The target is acylphosphatase from Granulicatella: MITRQIRVWGRVQGVGFRFFTQQLAIQLEITGTVQNKMDGSVLAVAQGEPNAVNRFIERVKASTSPYGRVDRYEECSLMDAPLFTKFEII

The starting antibody Fv, numbered sequentially along each chain: VH: QVQLVESGGGLVQPGGSLRLSCAASGFTFSSYAMSWVRQAPGKGLEWVSAILDDGSSTYYADSVKGRFTISRDNSKNTLYLQMNSLRAEDTAVYYCARINTSDDHGNPMDVWGQGTLVTVSS VL: QSALTQPASVSGSPGQSITISCTGTSSDVGVYLVVSWYQQHPGKAPKLMIYGFSGRASGVSNRFSGSKSGNTASLTISGLQAGDEADYYCSSDDIIDRQTVFGTGTKVEIK

In silico complex, binder last:
């Protein structure tokens, strides 16, 4: 089980991005969080099976919203992440 | 109040062209993505195309790529569909629809026009 | 190509509950993430009924409810009435191809 974080900038707020991201996480059996940030970015934390987390991250990079666009991103692994039991929009 | 009205349908021969318009009123047109959806007589709904609120991106069904062009003029509250190289299988009622792209549950088509008929026939 | 399969028809008696299924046929992850439902009476434009699997559009009766299990979304109409006789379509987005897909459509009949 691994935990990864990704922050995305672009057309990522006001396009349902967090909701689509949550549904993708449920489909992949990923736990974690997704939130809008004040600079217009979206921050996602994904915890689960390594292959599923990696697929989640790749889909987020390509935008989880059909009408979104990711212009840049920053990603990292989280070594000391808490245990997540569901995927929440916060 | 909130209203979409399509126009520009008619009879056209195969290989011909037609331009559809959709006039929007009762809402801030420039804040919404828009879509065209068609329905052949006696058949189901088929998504055709979509365009973002600012026109920066356009999307097309595979069946119309390269032949149809969606566009919008936010200063006139009008959505357009330019249809070129028309085929018999393009015969349908064409609906204009508003896509709700707020941070709600998905991007549903929450307002529809009544449609305009396009008939492609010799 | 992605597709959403619905039964061709579903019938029920007045007052009964019926359920319409909408099933994705693609195994690609990221397809069919969000489902909406539309009602269409003959000769009329479609009307949004359900969004986000289970949210009801403004003015839609609470007799209409949506749900999801696995890759299948469902629309349930309880207390079936003559005015519910219509075609019903599910819809979802393919985030890979950036396209919207409608289901095959279901005719609801009152018997």
């Amino acid at each position: 089980m691994i935990t990864r974080q990704i922050r995305v900038w672009g057309r990522v707020q006001g396009v349902g991005f967090r909701f689509f991201t949550q549904q993708l996480a449920i489909q992949l059996e990923i736990t974690g969080t997704v939130q809008n940030k004040m600079d217009g970015s979206v921050l996602a934390v994904a915890q689960g099976e390594p292959n599923a987390v990696n697929r989640f991250i790749e889909r987020v990079k390509a935008s989880t919203s059909p009408y979104g666009r990711v212009d840049r991103y920053e990603e990292c692994s989280l070594m000391d992440a808490p245990l997540f039991t569901k995927f929440e929009i916060i | 109040q909130v209203q979409l009205v399509e126009s520009g349908g008619g009879l056209v021969q195969p290989g011909g062209s037609l331009r559809l318009s959709c006039a929007a009123s009762g809402f801030t047109f420039s804040s919404y993505a828009m879509s065209w959806v068609r329905q052949a007589p006696g058949k189901g709904l088929e998504w055709v195309s979509a365009i973002l609120d600012d026109g920066s991106s356009t999307y097309y069904a595979d069946s119309v790529k390269g032949r149809f062009t969606i566009s919008r003029d936010n200063s006139k509250n009008t959505l357009y569909l330019q249809m070129n190289s028309l085929r018999a299988e393009d015969t349908a009622v064409y609906y204009c629809a508003r896509i709700n792209t707020s941070d709600d549950h998905g991007n549903p088509m929450d307002v529809w026009g009544q449609g305009t008929l396009v008939t492609v026939s010799s | 190509q992605s597709a959403l399969t619905q039964p061709a028809s579903v019938s029920g008696s007045p007052g009964q509950s019926i359920t319409i299924s909408c099933t994705g046929t693609s195994s690609d992850v990221g397809v069919y993430l969000v489902v909406s439902w539309y009602q269409q009476h003959p000769g009329k434009a479609p009307k949004l009924m359900i969004y986000g699997f289970s949210g009801r559009a403004s003015g839609v009766s609470n007799r209409f409810s949506g749900s999801k299990s696995g890759n299948t979304a469902s629309l349930t109409i309880s207390g079936l009435q003559a005015g519910d006789e219509a075609d019903y379509y599910c819809s979802s987005d393919d985030i890979i191809d950036r396209q919207t897909v409608f289901g095959t459509g279901t005719k609801v009949e009152i018997k």

All structures and binding changes here are computed, with outcomes judged by a structure prediction model's interface score rather than by experiment.

Round 1. Heavy-chain Asp103, in CDR-H3, hydrogen-bonds to target Asn36. What does Asp103Asn do?

Prediction: The score is about the same, so the starting design remains the parent sequence, on which the next edit is made. Asn103 rests against target Arg18 instead of bonding to Asn36, suggesting that neither that bond nor the charge is essential here.

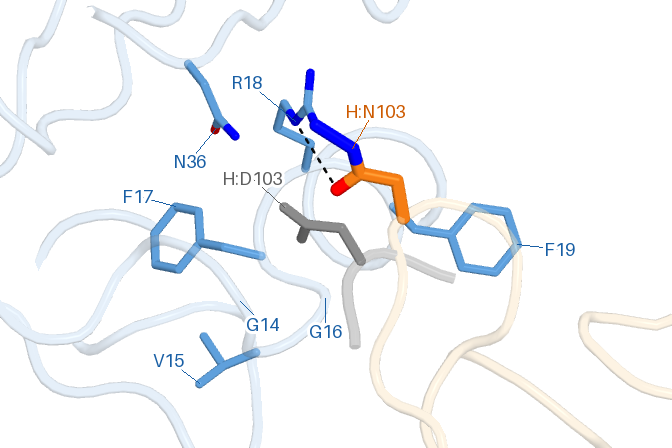
Heavy-chain Asp103Asn near target Arg18, Phe19 and Asn36, with the old side chain gray, the new one orange and the target blue. Throughout, dashed lines are the polar contacts of just the one model drawn; a bond that most other predictions lack is treated as absent in the text.

Round 2. Heavy-chain Thr101 (CDR-H3) shares a backbone hydrogen bond with target Val15. Light-chain Arg98 (CDR-L3) lies against target Pro66 and bonds to the backbone of Ala62, Pro66 and Gly68. How does heavy-chain Thr101Ile/light-chain Arg98Phe fare?

Prediction: The pair is far inferior by the score and is dropped. The model cannot place this binder reliably, so its contacts are unknown. Phenylalanine cannot supply arginine's side-chain hydrogen bonds, a plausible cause, although Thr101Ile may share the blame.

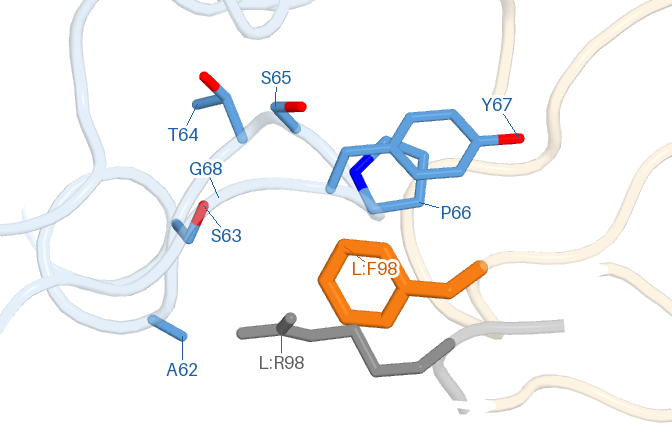
Light-chain Arg98Phe beside the target stretch from Ala62 to Gly68.

Round 3. Heavy-chain Ser56 (CDR-H2) grazes target Arg11, and light-chain Asp93 (CDR-L3) sits against target Pro66. What follows from heavy-chain Ser56Asp/light-chain Asp93Gly?

Prediction: The design is roughly level with the parent sequence, which stays. Asp56 finds no consistent partner, and Gly93 only brushes the proline. Hydrogen bonds elsewhere are both gained and lost, perhaps balancing out.

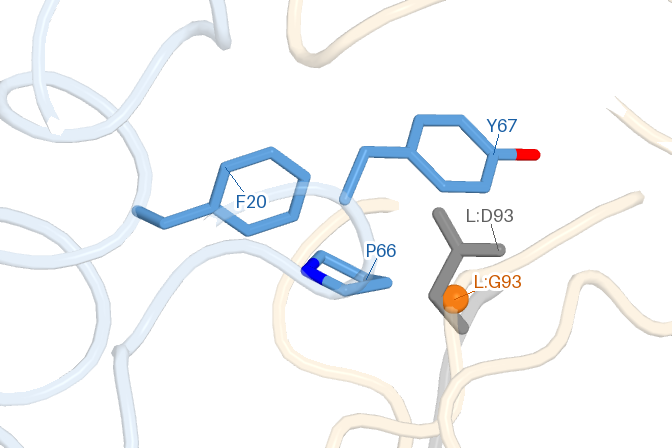
Light-chain Asp93Gly with target Phe20, Pro66 and Tyr67.

Round 4. Heavy-chain Asp104 (CDR-H3) makes glancing contact with target Gly16 and Phe19. Does Asp104Ser matter?

Prediction: The score hardly moves, and the edit is set aside. Serine just reaches target Phe19, so this position probably contributes little with either side chain.

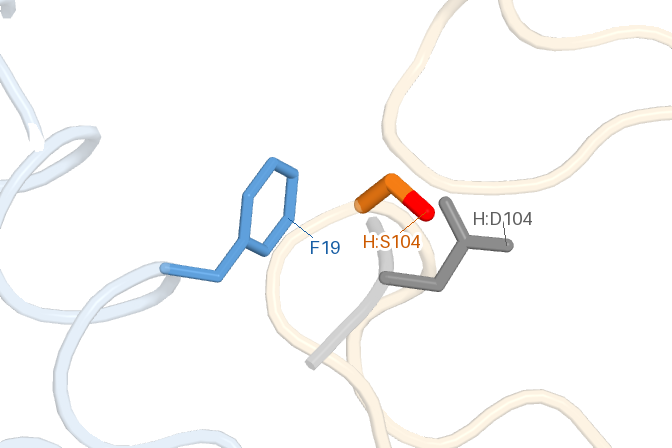
Heavy-chain Asp104Ser near target Phe19, with the old binder overlaid on the new pose.

Round 5. Light-chain Leu33 (CDR-L1) nestles against Phe20, Gln23 and Leu24 on a target helix. What happens with Leu33Pro?

Prediction: By the score, this variant is inferior, and it is discarded. Of those partners, proline keeps only Phe20. Its short ring probably cannot cover the helix as leucine does, and it may also constrain the loop.

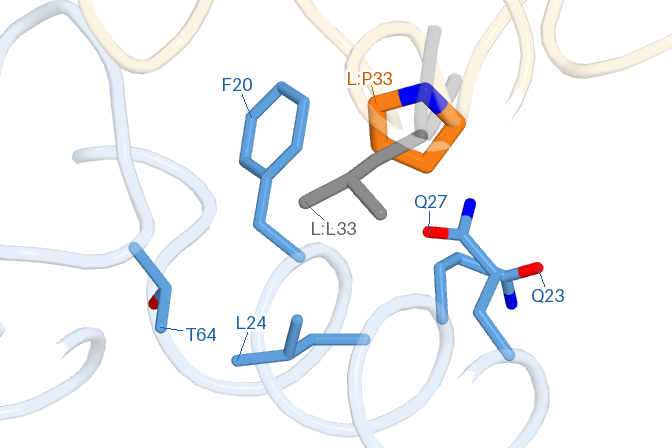
Light-chain Leu33Pro with target Phe20, Gln23, Leu24 and Gln27.

Round 6. Heavy-chain Asn107 (CDR-H3) contacts target Phe20 and Tyr67, while the backbone of light-chain Gly30 (CDR-L1) hydrogen-bonds to target Gln27. How does heavy-chain Asn107Leu/light-chain Gly30Glu compare?

Prediction: It is superior by the score, and both edits enter the parent sequence. Leu107 keeps both aromatic partners and adds target Pro66, while Glu30 forms salt bridges with target Arg55 and Arg59. Leucine plausibly suits the nonpolar rings and glutamate the positive patch, but their contributions cannot be separated.

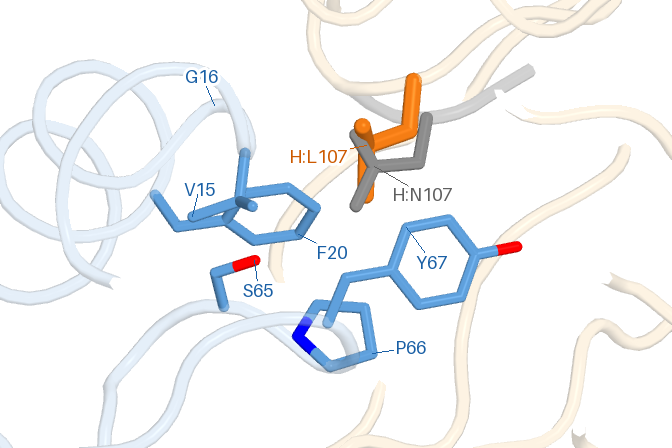
Heavy-chain Asn107Leu among target Phe20, Pro66 and Tyr67.

Round 7. Heavy-chain Leu107 now touches target Phe20, Pro66 and Tyr67, and light-chain Ile95 (CDR-L3) meets the same proline. What comes of heavy-chain Leu107Glu/light-chain Ile95Thr?

Prediction: The score marks this pair as far inferior, so neither edit is kept. Glu107 contacts target Val15, Phe20 and Tyr67 and hydrogen-bonds to Ser65. Thr95 contacts target Phe20 and Pro66 and bonds to Arg59. The new bonds probably fail to repay the cost of moving polar groups, especially a charge, from water into nonpolar surroundings.

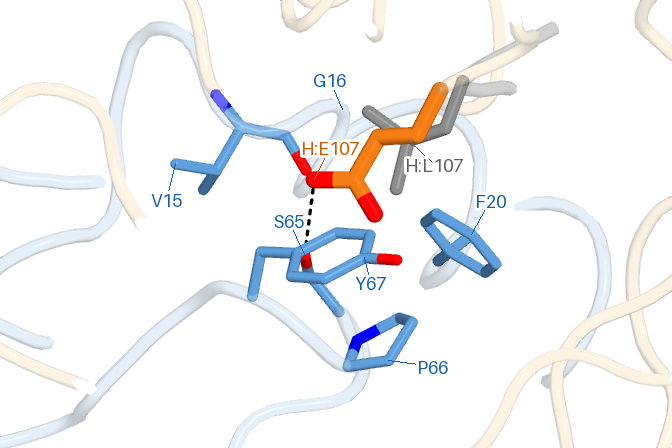
Heavy-chain Leu107Glu with target Val15, Phe20, Ser65, Pro66 and Tyr67.

Round 8. Heavy-chain Leu52 (CDR-H2) lies against target Arg11 and Tyr67, and light-chain Val29 (CDR-L1) skims target Gln27. Where does heavy-chain Leu52Lys/light-chain Val29Leu land?

Prediction: Far inferior by the score, it leaves the parent sequence unchanged. Lys52 stays beside target Arg11 but loses Tyr67, while Leu29 presses on target Gln27 and bonds to it through its backbone. Charge repulsion and lost tyrosine packing at position 52 are likely causes, though neither edit is tested alone.

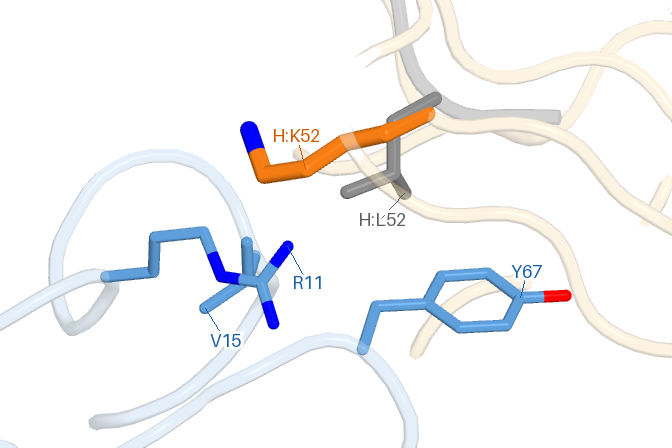
Heavy-chain Leu52Lys with target Arg11, Val15 and Tyr67.

Round 9. Light-chain Val31 (CDR-L1) has no lasting contact with the target at this stage. What does Val31Arg change?

Prediction: The result is essentially a tie, and valine stays. Arginine finds no regular partner either, which probably explains why its length and charge matter so little.

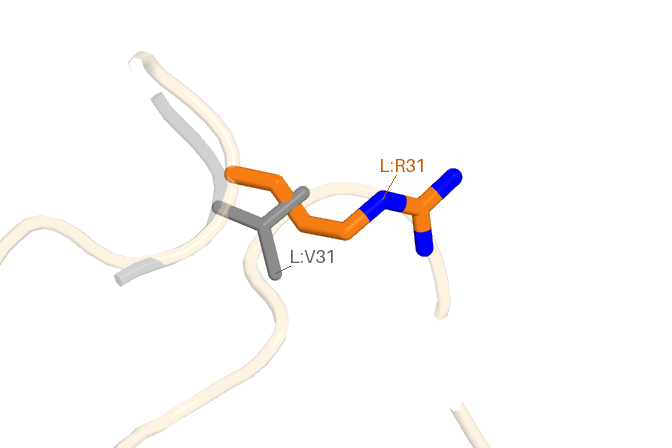
Light-chain Val31Arg, with no target residue near enough to draw.

Round 10. Light-chain Phe53 (CDR-L2) leans on target Gln23. How does Phe53Asn perform?

Prediction: This edit is superior by the score and joins the parent sequence. Asn53 hydrogen-bonds to target Gln23, whose amide may suit a small polar partner better than an aromatic ring. Other contacts shift too, including a new salt bridge from light-chain Asp28 to target Arg55, so the benefit may be partly indirect.

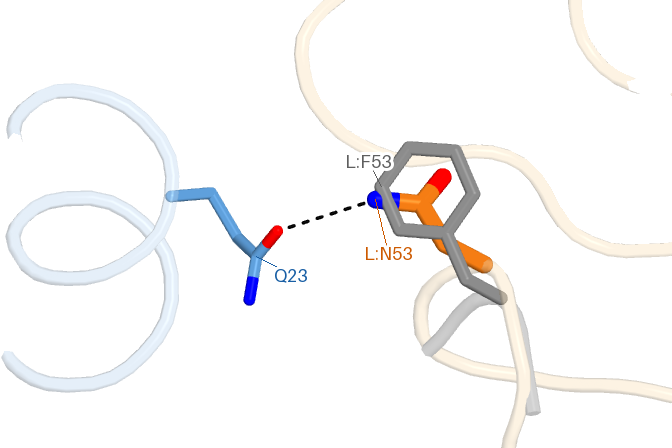
Light-chain Phe53Asn beside target Gln23.

Round 11. Light-chain Val31 now grazes target Arg59, and light-chain Asp93 still rests on target Pro66. What is the effect of Val31Arg/Asp93Pro?

Prediction: Little changes in the score, and the pair is passed over. Arg31 again lacks a stable contact, while Pro93 meets target Phe20 and Pro66. That added packing may be offset by polar losses, including the bridge between light-chain Asp28 and target Arg55.

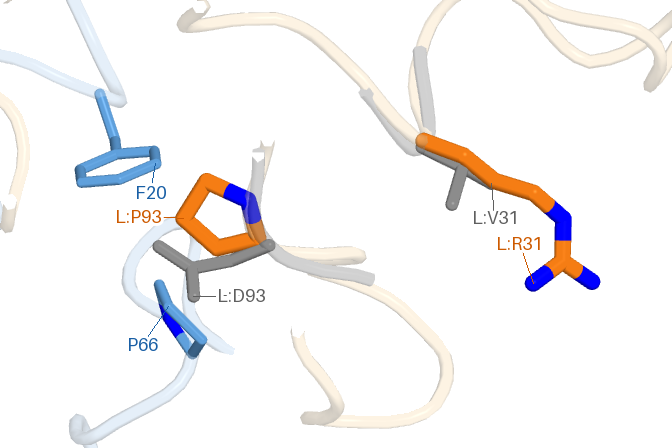
Light-chain Val31Arg/Asp93Pro, shown with target Phe20 and Pro66.

Round 12. Heavy-chain His105 (CDR-H3) only just reaches target Phe19. What does His105Tyr bring?

Prediction: The two versions score about alike, so histidine is retained. Tyrosine's contact with that phenylalanine is just as faint, suggesting that a larger ring here is poorly placed to stack on it.

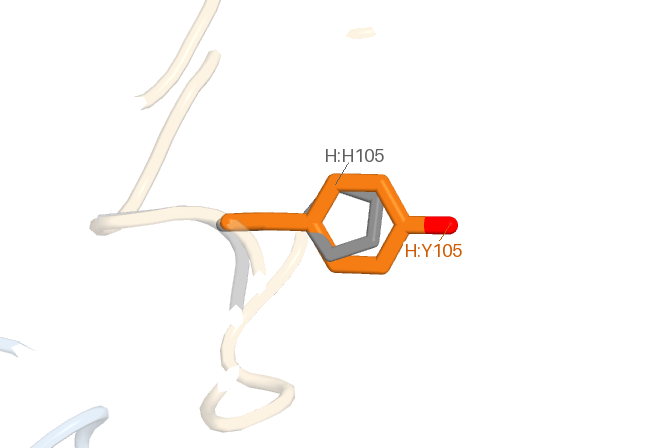
Heavy-chain His105Tyr, with no target residue within drawing range.

Round 13. Heavy-chain Ser102 (CDR-H3) lightly touches target Gly16. How does Ser102Tyr turn out?

Prediction: It is on a par with the parent sequence and is not adopted. Tyr102 makes no persistent contact with the target, so its extra surface apparently goes unused.

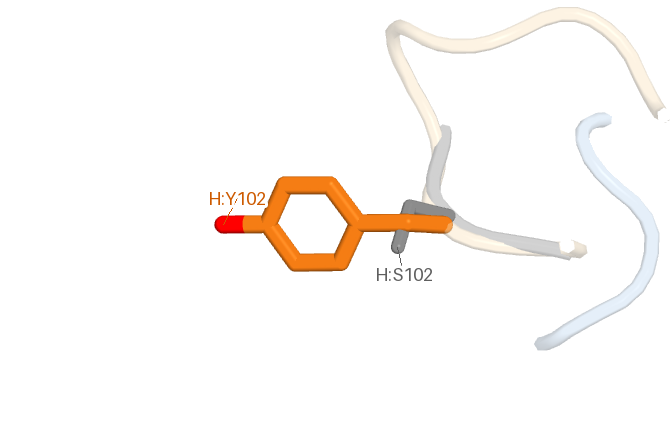
Heavy-chain Ser102Tyr, with no target residue close enough to appear.

Round 14. Heavy-chain Asp54 (CDR-H2) forms a salt bridge with target Arg11, and light-chain Val34 (CDR-L1) fits against target Phe19, Phe20 and Gln23. What results from heavy-chain Asp54Tyr/light-chain Val34His?

Prediction: By the score, the combination is far inferior, and it is rejected. Tyr54 has no dependable contact, although heavy-chain Ser57 picks up a hydrogen bond to target Arg11. His34 keeps both phenylalanines but loses target Gln23. The missing salt bridge is a likely cause, but the bulkier, more polar histidine may also disturb its loop, which loses other contacts.

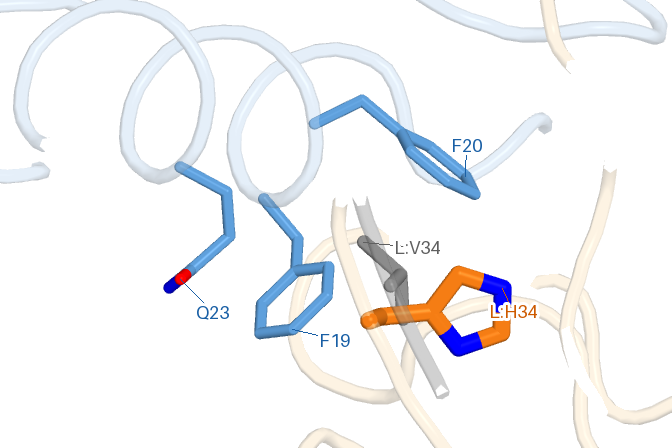
Light-chain Val34His with target Phe19, Phe20 and Gln23.

Round 15. With light-chain Val34 against target Phe19, Phe20 and Gln23, what does Val34Ala do on its own?

Prediction: The score stays about even, and valine remains. Alanine holds both phenylalanines and, like histidine, gives up target Gln23. Losing that contact alone is therefore unlikely to explain the previous round.

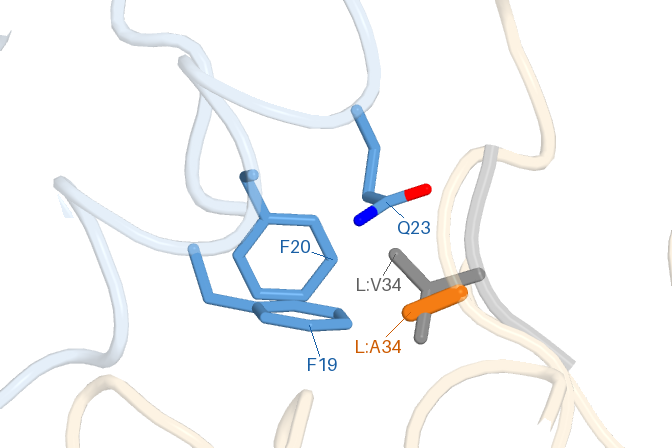
Light-chain Val34Ala with target Phe19, Phe20 and Gln23.

Round 16. Heavy-chain His105 still brushes target Phe19. How does His105Arg compare?

Prediction: Neither superior nor inferior by the score, this edit is left out. Arginine also just skims the phenylalanine, so the position seems too peripheral for a ring or a charge to count.

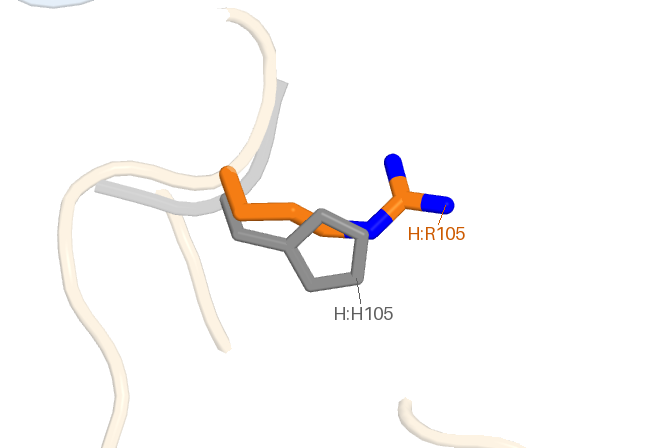
Heavy-chain His105Arg, with no target residue near enough to show.

The best design is the parent sequence reached in round 10, carrying heavy-chain Asn107Leu and light-chain Gly30Glu/Phe53Asn. It is far superior to the start by the score, and its interface is predicted with confidence.

Its sequence: VH: QVQLVESGGGLVQPGGSLRLSCAASGFTFSSYAMSWVRQAPGKGLEWVSAILDDGSSTYYADSVKGRFTISRDNSKNTLYLQMNSLRAEDTAVYYCARINTSDDHGLPMDVWGQGTLVTVSS VL: QSALTQPASVSGSPGQSITISCTGTSSDVEVYLVVSWYQQHPGKAPKLMIYGNSGRASGVSNRFSGSKSGNTASLTISGLQAGDEADYYCSSDDIIDRQTVFGTGTKVEIK

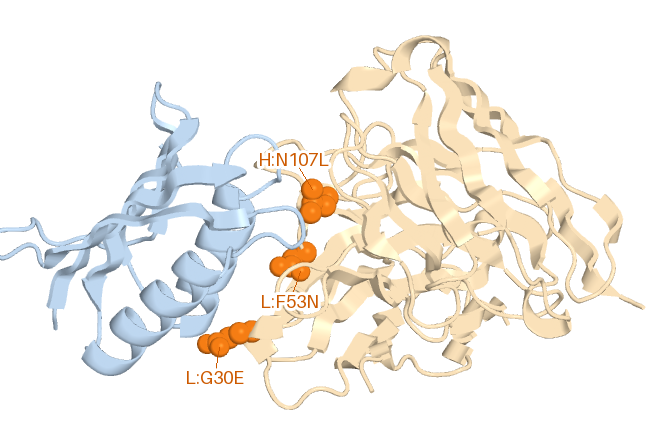
The whole final complex, with the target pale blue, the binder pale orange and the side chains that differ from the start as orange spheres.

Against this target, the predictions favor a nonpolar center with well-matched polar partners around it. Heavy-chain Leu107 covers target Phe20, Pro66 and Tyr67, with heavy-chain Leu52, Tyr59 and Ile99 also surrounding that tyrosine and light-chain Ile95 meeting the phenylalanine. Along the target helix, light-chain position 33 does better with leucine than proline, and position 34 accepts small nonpolar valine or alanine.

Around this center, the favored design sets acids opposite arginines: light-chain Glu30 at target Arg55 and Arg59, light-chain Asp28 at target Arg55, and heavy-chain Asp54 at target Arg11. Light-chain Arg98 donates hydrogen bonds to the target backbone at Pro66 and Gly68. A small amide at light-chain position 53, facing target Gln23, is the only gain traced to a single edit.

The predictions argue against a charge at heavy-chain 107, a positive residue at heavy-chain 52, and aromatic replacements for heavy-chain Asp54 or light-chain Arg98, although each warning rests on paired edits. They show little to gain from the edits tried at heavy-chain 102 to 105 or light-chain 31 and 93.